Target, a type II toxin-antitoxin system RelE/ParE family toxin: MSRCTVNFTRAALKELNKPDKPLRRRILAAITLLEENPRPDGVKKLAGDENAWRIRIEDYRVLYEIHDGKLLVVIFRAAHRREVYRGR

Starting nanobody binder, numbered sequentially along its chain: QVQLQESGGGLVQAGGSLRLSCTTSGFTSSIHTLSWFRQAPGEEREFVGAILGYMDEEYYADSVKGRFTISRDNAKNTFYLQMNSLKTEDTAVYYCAAARRVVLHLGLLENYDYWGQGTQVTVSS

A model of the two together, with the target as the first chain:
């Protein structure tokens, strides 16, 4: 199976600028693994949204969509757990 | 259209220093990854280092870590590679490359949209 492409929304890119560099690198490493497997062990599908998936890195949450037919993952949030569900 | 032009290459003795520049022009607001690659005669083009522009995050190949430093000057649309403690094995054509996205696999050449023409660095013993 071909590797997925990972794209970021502008909002997710802005949020990735907030954690310190060591944590950001760990978040990006976890996101890189989504290219090979968009549904890793420990992933959660979020209730109330047909295409919202979440992985956890320390206190951060990465939310994304999976588009299997396009081999595409779109990261739309990368935020601290206290902020990531605000406005839902 | 994005255009990249390297400069600063030349002949330097081992142990010396050299600074390469990559000037970007055209529609550059969407460039999120800037990288340096190098290619010695008869070898594959290899990753040297990168900066993820929006996050200001720097990455280096193990062979150059501690000796090479990447920086940028947004006012001049210029991206630099400072090379210190040069060795003969650093002899190569150096290329800058750019992508309109955050590149996750930095060493894969197909992940870059734009390439410079290269500048020769020769390190003599």
């Amino acid at each position: 199976m071909s590797r997925c492409t990972v794209n970021f929304t502008r909002a997710a890119l802005k949020e990735l600028n907030k954690p310190d560099k060591p944590l950001r690198r760990r978040i990006l490493a976890a996101i890189t693994l989504l290219e090979e497997n968009p549904r890793p062990d420990g992933v959660k599908k979020l209730a109330g949204d047909e295409n919202a998936w979440r992985i956890r890195i320390e206190d951060y949450r990465v939310l994304y969509e999976i588009h299997d037919g396009k081999l595409l993952v779109v990261i739309f949030r990368a935020a601290h757990r206290r902020e990531v569900y605000r406005g839902r | 259209q994005v255009q990249l032009q390297e400069s600063g290459g030349g002949l330097v003795q081992a142990g010396g220093s050299l600074r390469l520049s990559c000037t970007t022009s055209g529609f550059t607001s969407s460039i999120h990854t800037l990288s340096w690659f190098r290619q010695a005669p008869g070898e594959e083009r290899e990753f040297v280092g990168a900066i993820l522009g929006y996050m200001d995050e720097e990455y280096y190949a193990d062979s150059v870590k501690g000796r090479f430093t990447i920086s940028r000057d947004n006012a001049k649309n210029t991206f630099y590679l400072q090379m210190n403690s040069l060795k003969t094995e650093d002899t190569a054509v150096y290329y800058c490359a750019a992508a309109r996205r955050v590149v996750l696999h930095l060493g894969l050449l197909e992940n870059y949209d734009y390439w410079g023409q290269g500048t020769q660095v020769t390190v003599s013993s």

All structures and changes in binding here are computed, not measured.

## Round 1: position 55

Q: Would you expect M to E at position 55 to push the binder's affinity up or down?

A: Down, by prediction. The binder's M55, in CDR2, rests against target L16, R24 and L28. The variant cannot be placed reliably, but a charge probably suits this leucine-lined patch poorly.

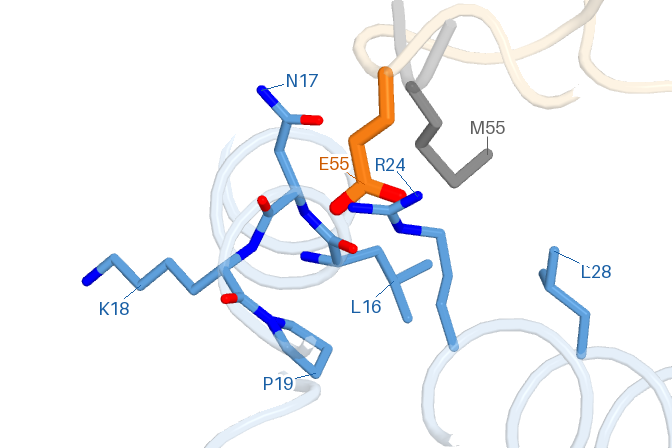
M to E at position 55, overlaid on the earlier pose, with the old side chain gray, the new orange, and target residues including L16, R24 and L28 blue. These views use one predicted model apiece and draw its polar contacts as dashes; the text counts only contacts that most of the models share.

## Round 2: position 57

Q: What does E to Y at position 57 do to binding?

A: It leaves predicted binding about unchanged, so E57 stays. Salt bridges to target R24 and R25 give way to packing against those arginines and L28, while binder D56 gains backbone hydrogen bonds to target N17 and R24. The gains and losses seem to cancel.

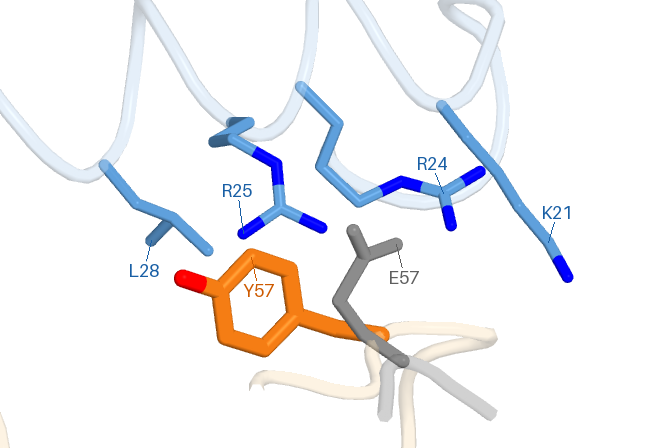
E to Y at position 57, with target K21, R24, R25 and L28.

## Round 3: position 102

Q: Does V to F at position 102 cost us any binding?

A: Yes, predicted binding falls. The binder's V102, in CDR3, lies against target F8. The variant's placement is uncertain, but an aromatic ring may need more room than this spot offers.

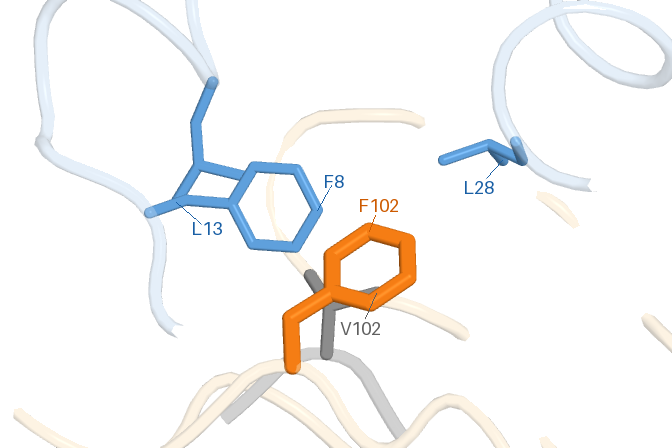
V to F at position 102, with target F8, L13 and L28.

## Round 4: positions 54 and 104

Q: Do Y to D at position 54 and L to F at position 104 move affinity up or down?

A: Down, as modelled. Binder Y54 touches target L13, and binder L104 sits among target V6, I31, T32 and E35. No dependable structure emerges, and either the new charge or the added bulk could be responsible.

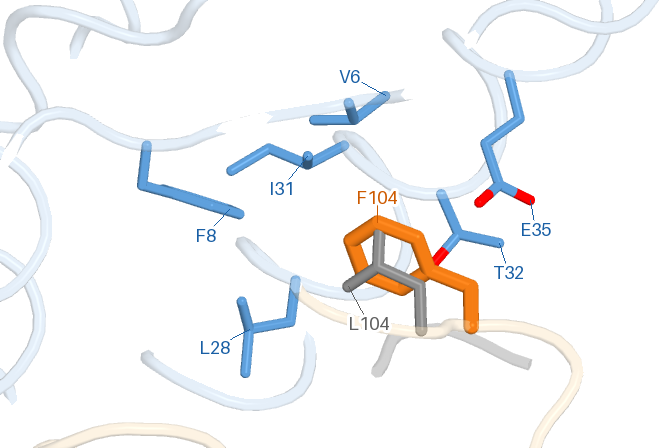
L to F at position 104, with target V6, I31, T32 and E35.

## Round 5: positions 56 and 57

Q: What do D to L at position 56 and E to R at position 57 do to binding?

A: They impair predicted binding. Binder D56 grazes target K21, and binder E57 pairs with target R24 and R25. The new contacts are unresolved, but removing acids and adding arginine plausibly clashes with this positive stretch.

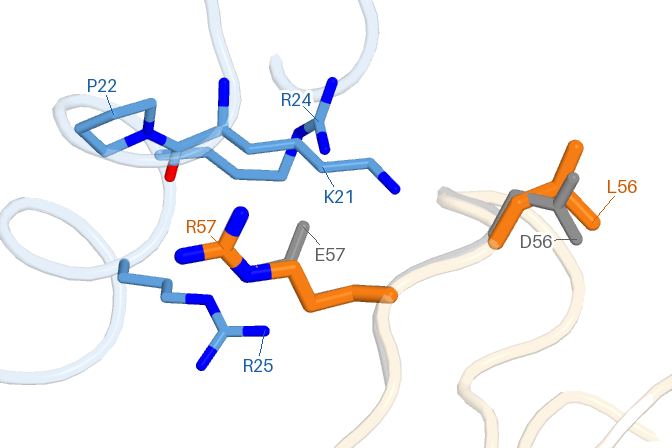
D to L at position 56 and E to R at position 57, overlaid on the earlier pose near target K21, R24 and R25.

## Round 6: position 111

Q: Does N to R at position 111 cost us anything in binding?

A: No, predicted binding improves, making this the best design so far. N111 in CDR3 has no lasting target contact, whereas arginine forms a salt bridge with target E35, and binder L108 now meets target R3. These gains apparently outweigh the like charge of R3 nearby.

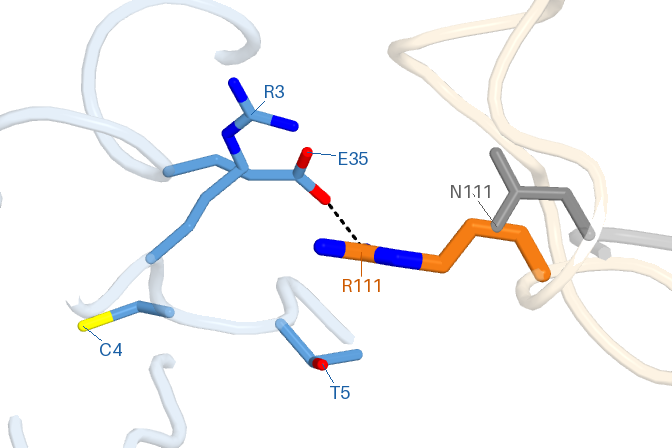
N to R at position 111, with target R3 and E35.

## Round 7: position 111

Q: Which way does R to M at position 111 push affinity?

A: Sharply down, by prediction. Methionine is long but uncharged, so it cannot keep the salt bridge to target E35. That is the likely cause, though the variant has no trustworthy placement.

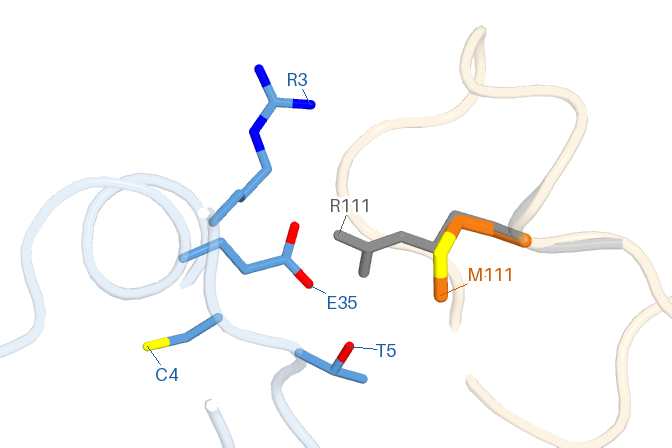
R to M at position 111, overlaid on the earlier pose near target R3 and E35.

## Round 8: position 101

Q: How does R to L at position 101 affect binding?

A: It weakens modelled binding. Binder R101 leans on T5 and hydrogen-bonds to N7 in a target strand. Leucine's side chain cannot make that bond, though with the new arrangement uncertain, the cause stays open.

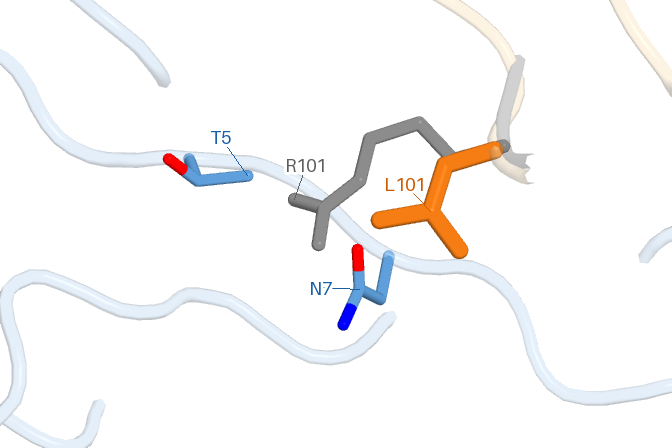
R to L at position 101, overlaid on the earlier pose near target T5 and N7.

## Round 9: position 102

Q: Is there a binding cost to V to L at position 102?

A: Yes, a loss is predicted, and the variant is not reliably positioned. Both leucine and phenylalanine fare worse than valine, suggesting that the spot beside target F8 prefers a compact side chain.

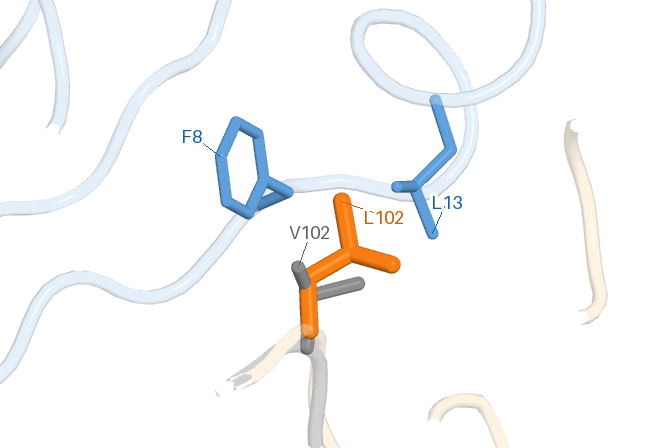
V to L at position 102, with target F8 and L13.

## Round 10: position 105

Q: In your view, does H to N at position 105 raise or lower affinity?

A: It lowers predicted affinity. Binder H105 lies along T32, E35 and E36 on a target helix and hydrogen-bonds to E35. Asparagine only brushes target R3, T32 and E35, so it is probably too small to replace the ring.

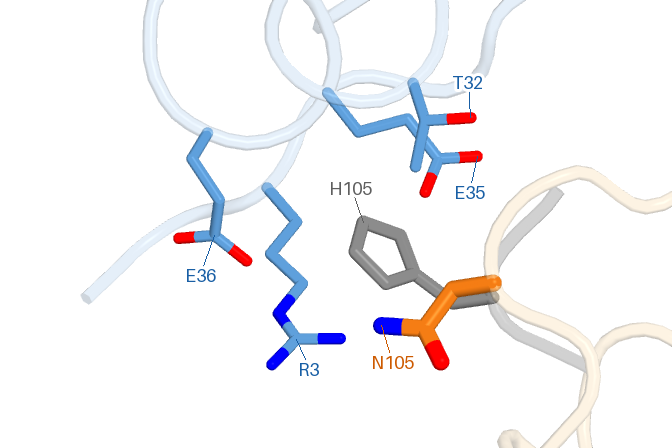
H to N at position 105, with target R3, T32, E35 and E36.

## Round 11: positions 52 and 104

Q: What happens to binding with L to V at position 52 and L to I at position 104?

A: Computed binding weakens. Binder L52 only skims target L28, while binder L104 nestles against target V6, I31, T32 and E35. Isoleucine's different branching may spoil that fit, but the edits are paired and the new geometry is unclear.

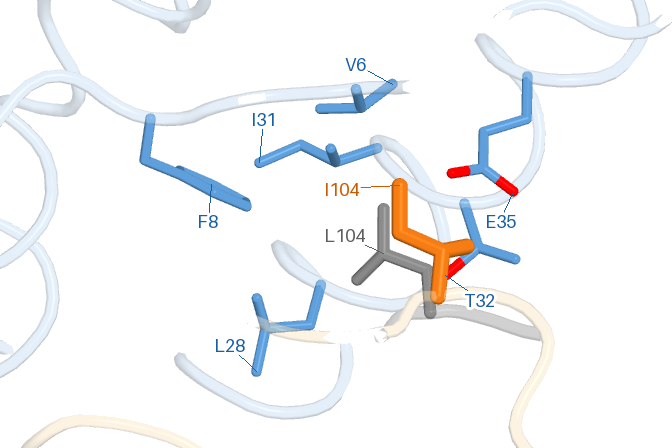
L to I at position 104, overlaid on the earlier pose near target V6, I31, T32 and E35.

## Round 12: position 57

Q: Do we give up any binding with E to L at position 57?

A: No, predicted binding rises greatly, and this becomes the best design so far. Leucine trades the salt bridges to target R24 and R25 for packing along K21, R24 and R25, whose long stems are nonpolar. Binder D56 also gains a salt bridge to target K21. Tyrosine brings no such bridge in round 2, which may explain the difference.

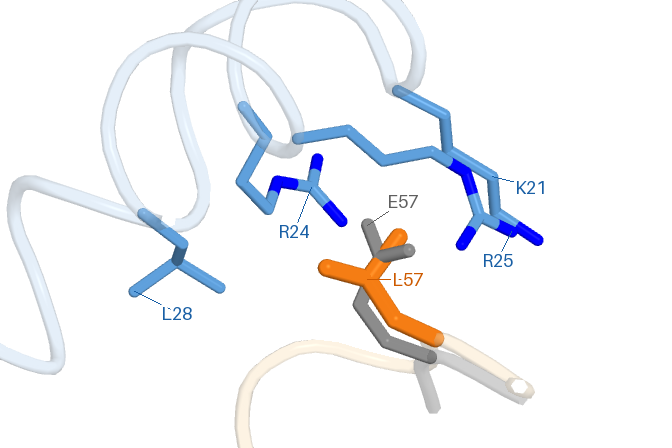
E to L at position 57, with target K21, R24 and R25.

## Round 13: position 55

Q: Does M to N at position 55 send affinity up or down?

A: Far down, as computed. Methionine's packing against target L16, R24 and L28 shrinks to glancing contact with N17 and R24, and binder D56 loses its hold on target K21. As in round 1, a polar side chain seems ill suited here.

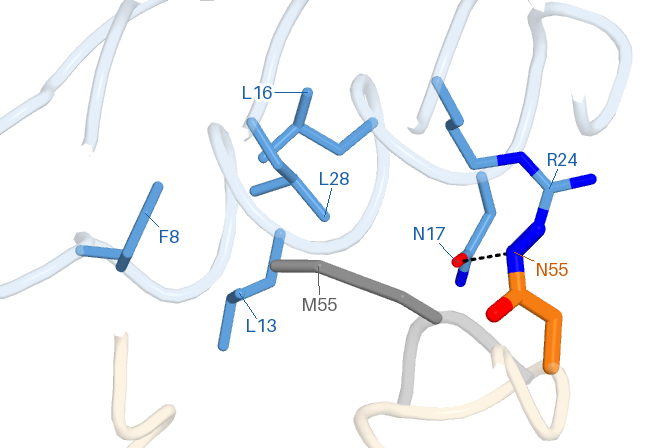
M to N at position 55, with target L16, N17, R24 and L28.

## Round 14: position 111

Q: What does R to T at position 111 do to binding?

A: It severely impairs predicted binding. Threonine makes no stable contact, so the salt bridge to target E35 goes. Binder H105 also loses its hydrogen bond to target E36, and binder L108 leaves target R3. Arginine may therefore steady the surrounding loop.

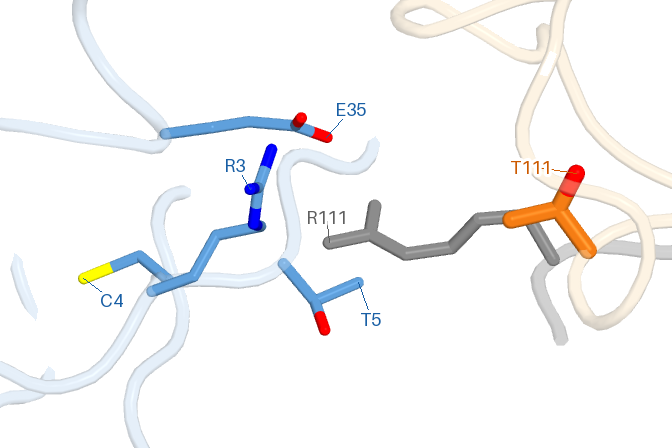
R to T at position 111, with target R3 and E35.

## Round 15: positions 54 and 55

Q: Do Y to V at position 54 and M to F at position 55 cost us binding?

A: No, predicted binding improves, and both edits join the best design so far. Valine keeps tyrosine's contact with target L13 and the backbone hydrogen bond to N17. Phenylalanine keeps methionine's contacts with target L16, R24 and L28 and also reaches L13. The ring may fill this nonpolar patch better, though neither edit is tested alone.

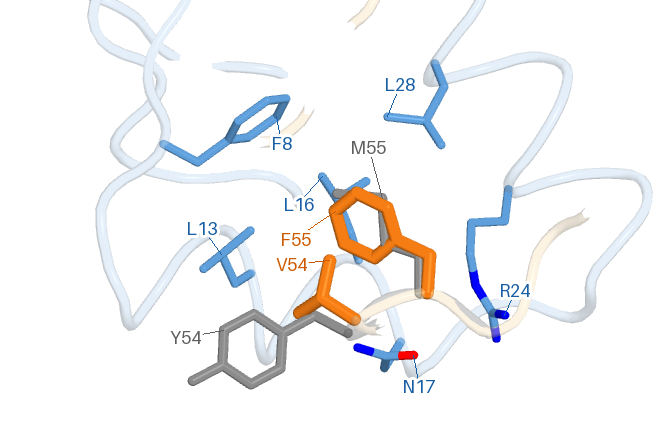
Y to V at position 54 and M to F at position 55, with target L13, L16, N17, R24 and L28.

## Round 16: positions 55 and 104

Q: Which way do F to M at position 55 and L to I at position 104 move affinity?

A: Steeply down, by prediction. Methionine loses packing against target L13 and R24, and isoleucine against target I31 and E35, although both now touch target F8. Binder H105's bond to target E36 also goes. A looser fit on the helices is plausible, but the blame cannot be divided.

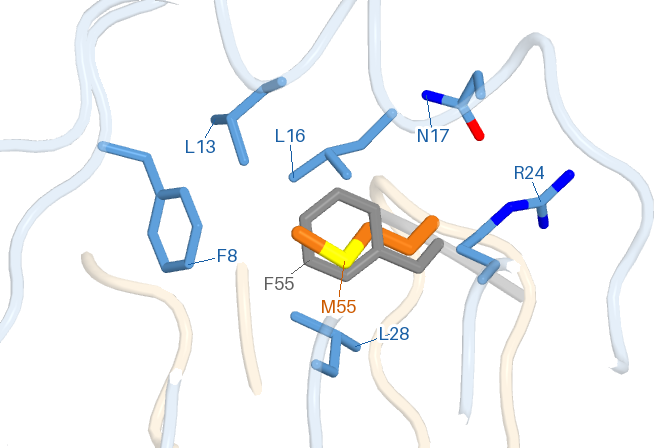
F to M at position 55, with target F8, L13, L16, R24 and L28.

## Round 17: position 101

Q: What does R to L at position 101 do to binding in the best design so far?

A: It leaves predicted binding much the same, so R101 stays. A hydrogen bond to target N7 becomes a faint touch. Unlike in round 8, arginine has no packing against target T5 to lose, which might explain the tolerance.

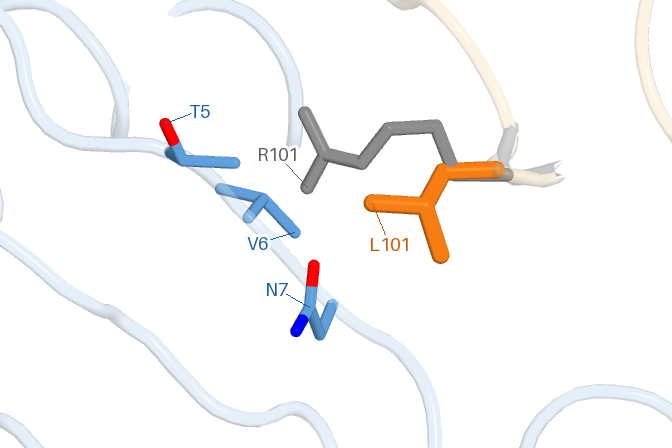
R to L at position 101, with target T5, V6 and N7.

## Round 18: positions 104 and 111

Q: Is any binding lost with L to F at position 104 and R to I at position 111?

A: Yes, a great deal, as modelled. Phenylalanine adds contacts with target F8 and L28, but isoleucine forfeits the salt bridge to target E35. Binder H105 also loses packing against target T32 and E35 and its bond to E36. Rounds 7 and 14 suggest that removing arginine could be cause enough, so phenylalanine's own effect is unknown.

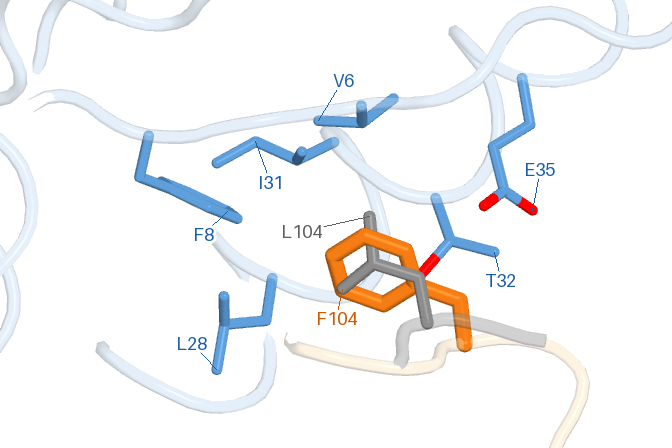
L to F at position 104, with target V6, F8, L28, I31, T32 and E35.

## Round 19: positions 59 and 105

Q: Would you expect Y to Q at position 59 and H to E at position 105 to raise or lower affinity?

A: They lower predicted affinity greatly. Binder position 59 is marginal before and after. Glutamate at 105 gains a salt bridge to target R3 but replaces histidine's packing and hydrogen bond with a negative charge beside target E35 and E36. Repulsion is the likely culprit, though the edit is not isolated.

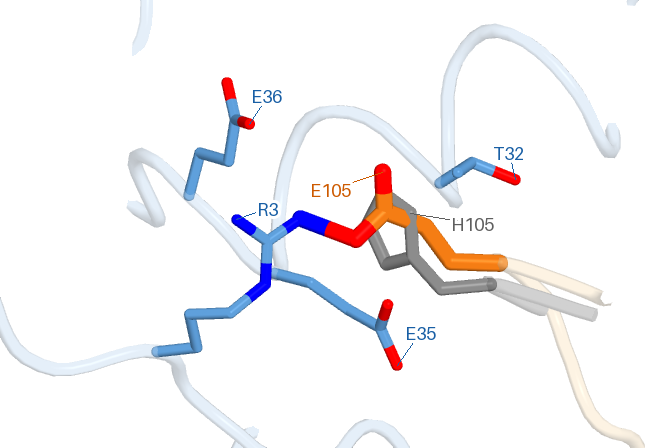
H to E at position 105, with target R3, T32, E35 and E36.

## What the predictions favor

The overall best design, from round 15, carries V54, F55, L57 and R111 and is predicted to bind far better than the start: QVQLQESGGGLVQAGGSLRLSCTTSGFTSSIHTLSWFRQAPGEEREFVGAILGVFDLEYYADSVKGRFTISRDNAKNTFYLQMNSLKTEDTAVYYCAAARRVVLHLGLLERYDYWGQGTQVTVSS

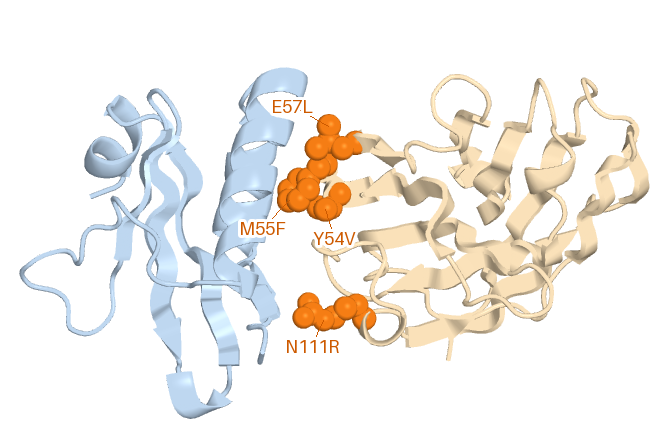
The final complex, with the target pale blue, the binder pale orange and side chains that differ from the start as orange spheres.

In the binder's CDR2, the predictions favor a large nonpolar side chain at 55 against target L13, L16 and L28, with F55 alongside V54 the best pairing tried. They also favor leucine at 57 along target K21, R24 and R25, with binder D56 supplying a salt bridge to K21.

In CDR3, they favor compact valine at 102 against target F8, leucine at 104 between target V6 and I31, histidine at 105 beside target E35 and E36, and arginine at 111 to pair with E35. Position 101 tolerates leucine in the final design, though not earlier.

They argue against polar or charged residues at 55, larger ones at 102, asparagine at 105 and neutral replacements at 111. Paired edits also count, less firmly, against arginine at 57, isoleucine or phenylalanine at 104, and an acid at 105.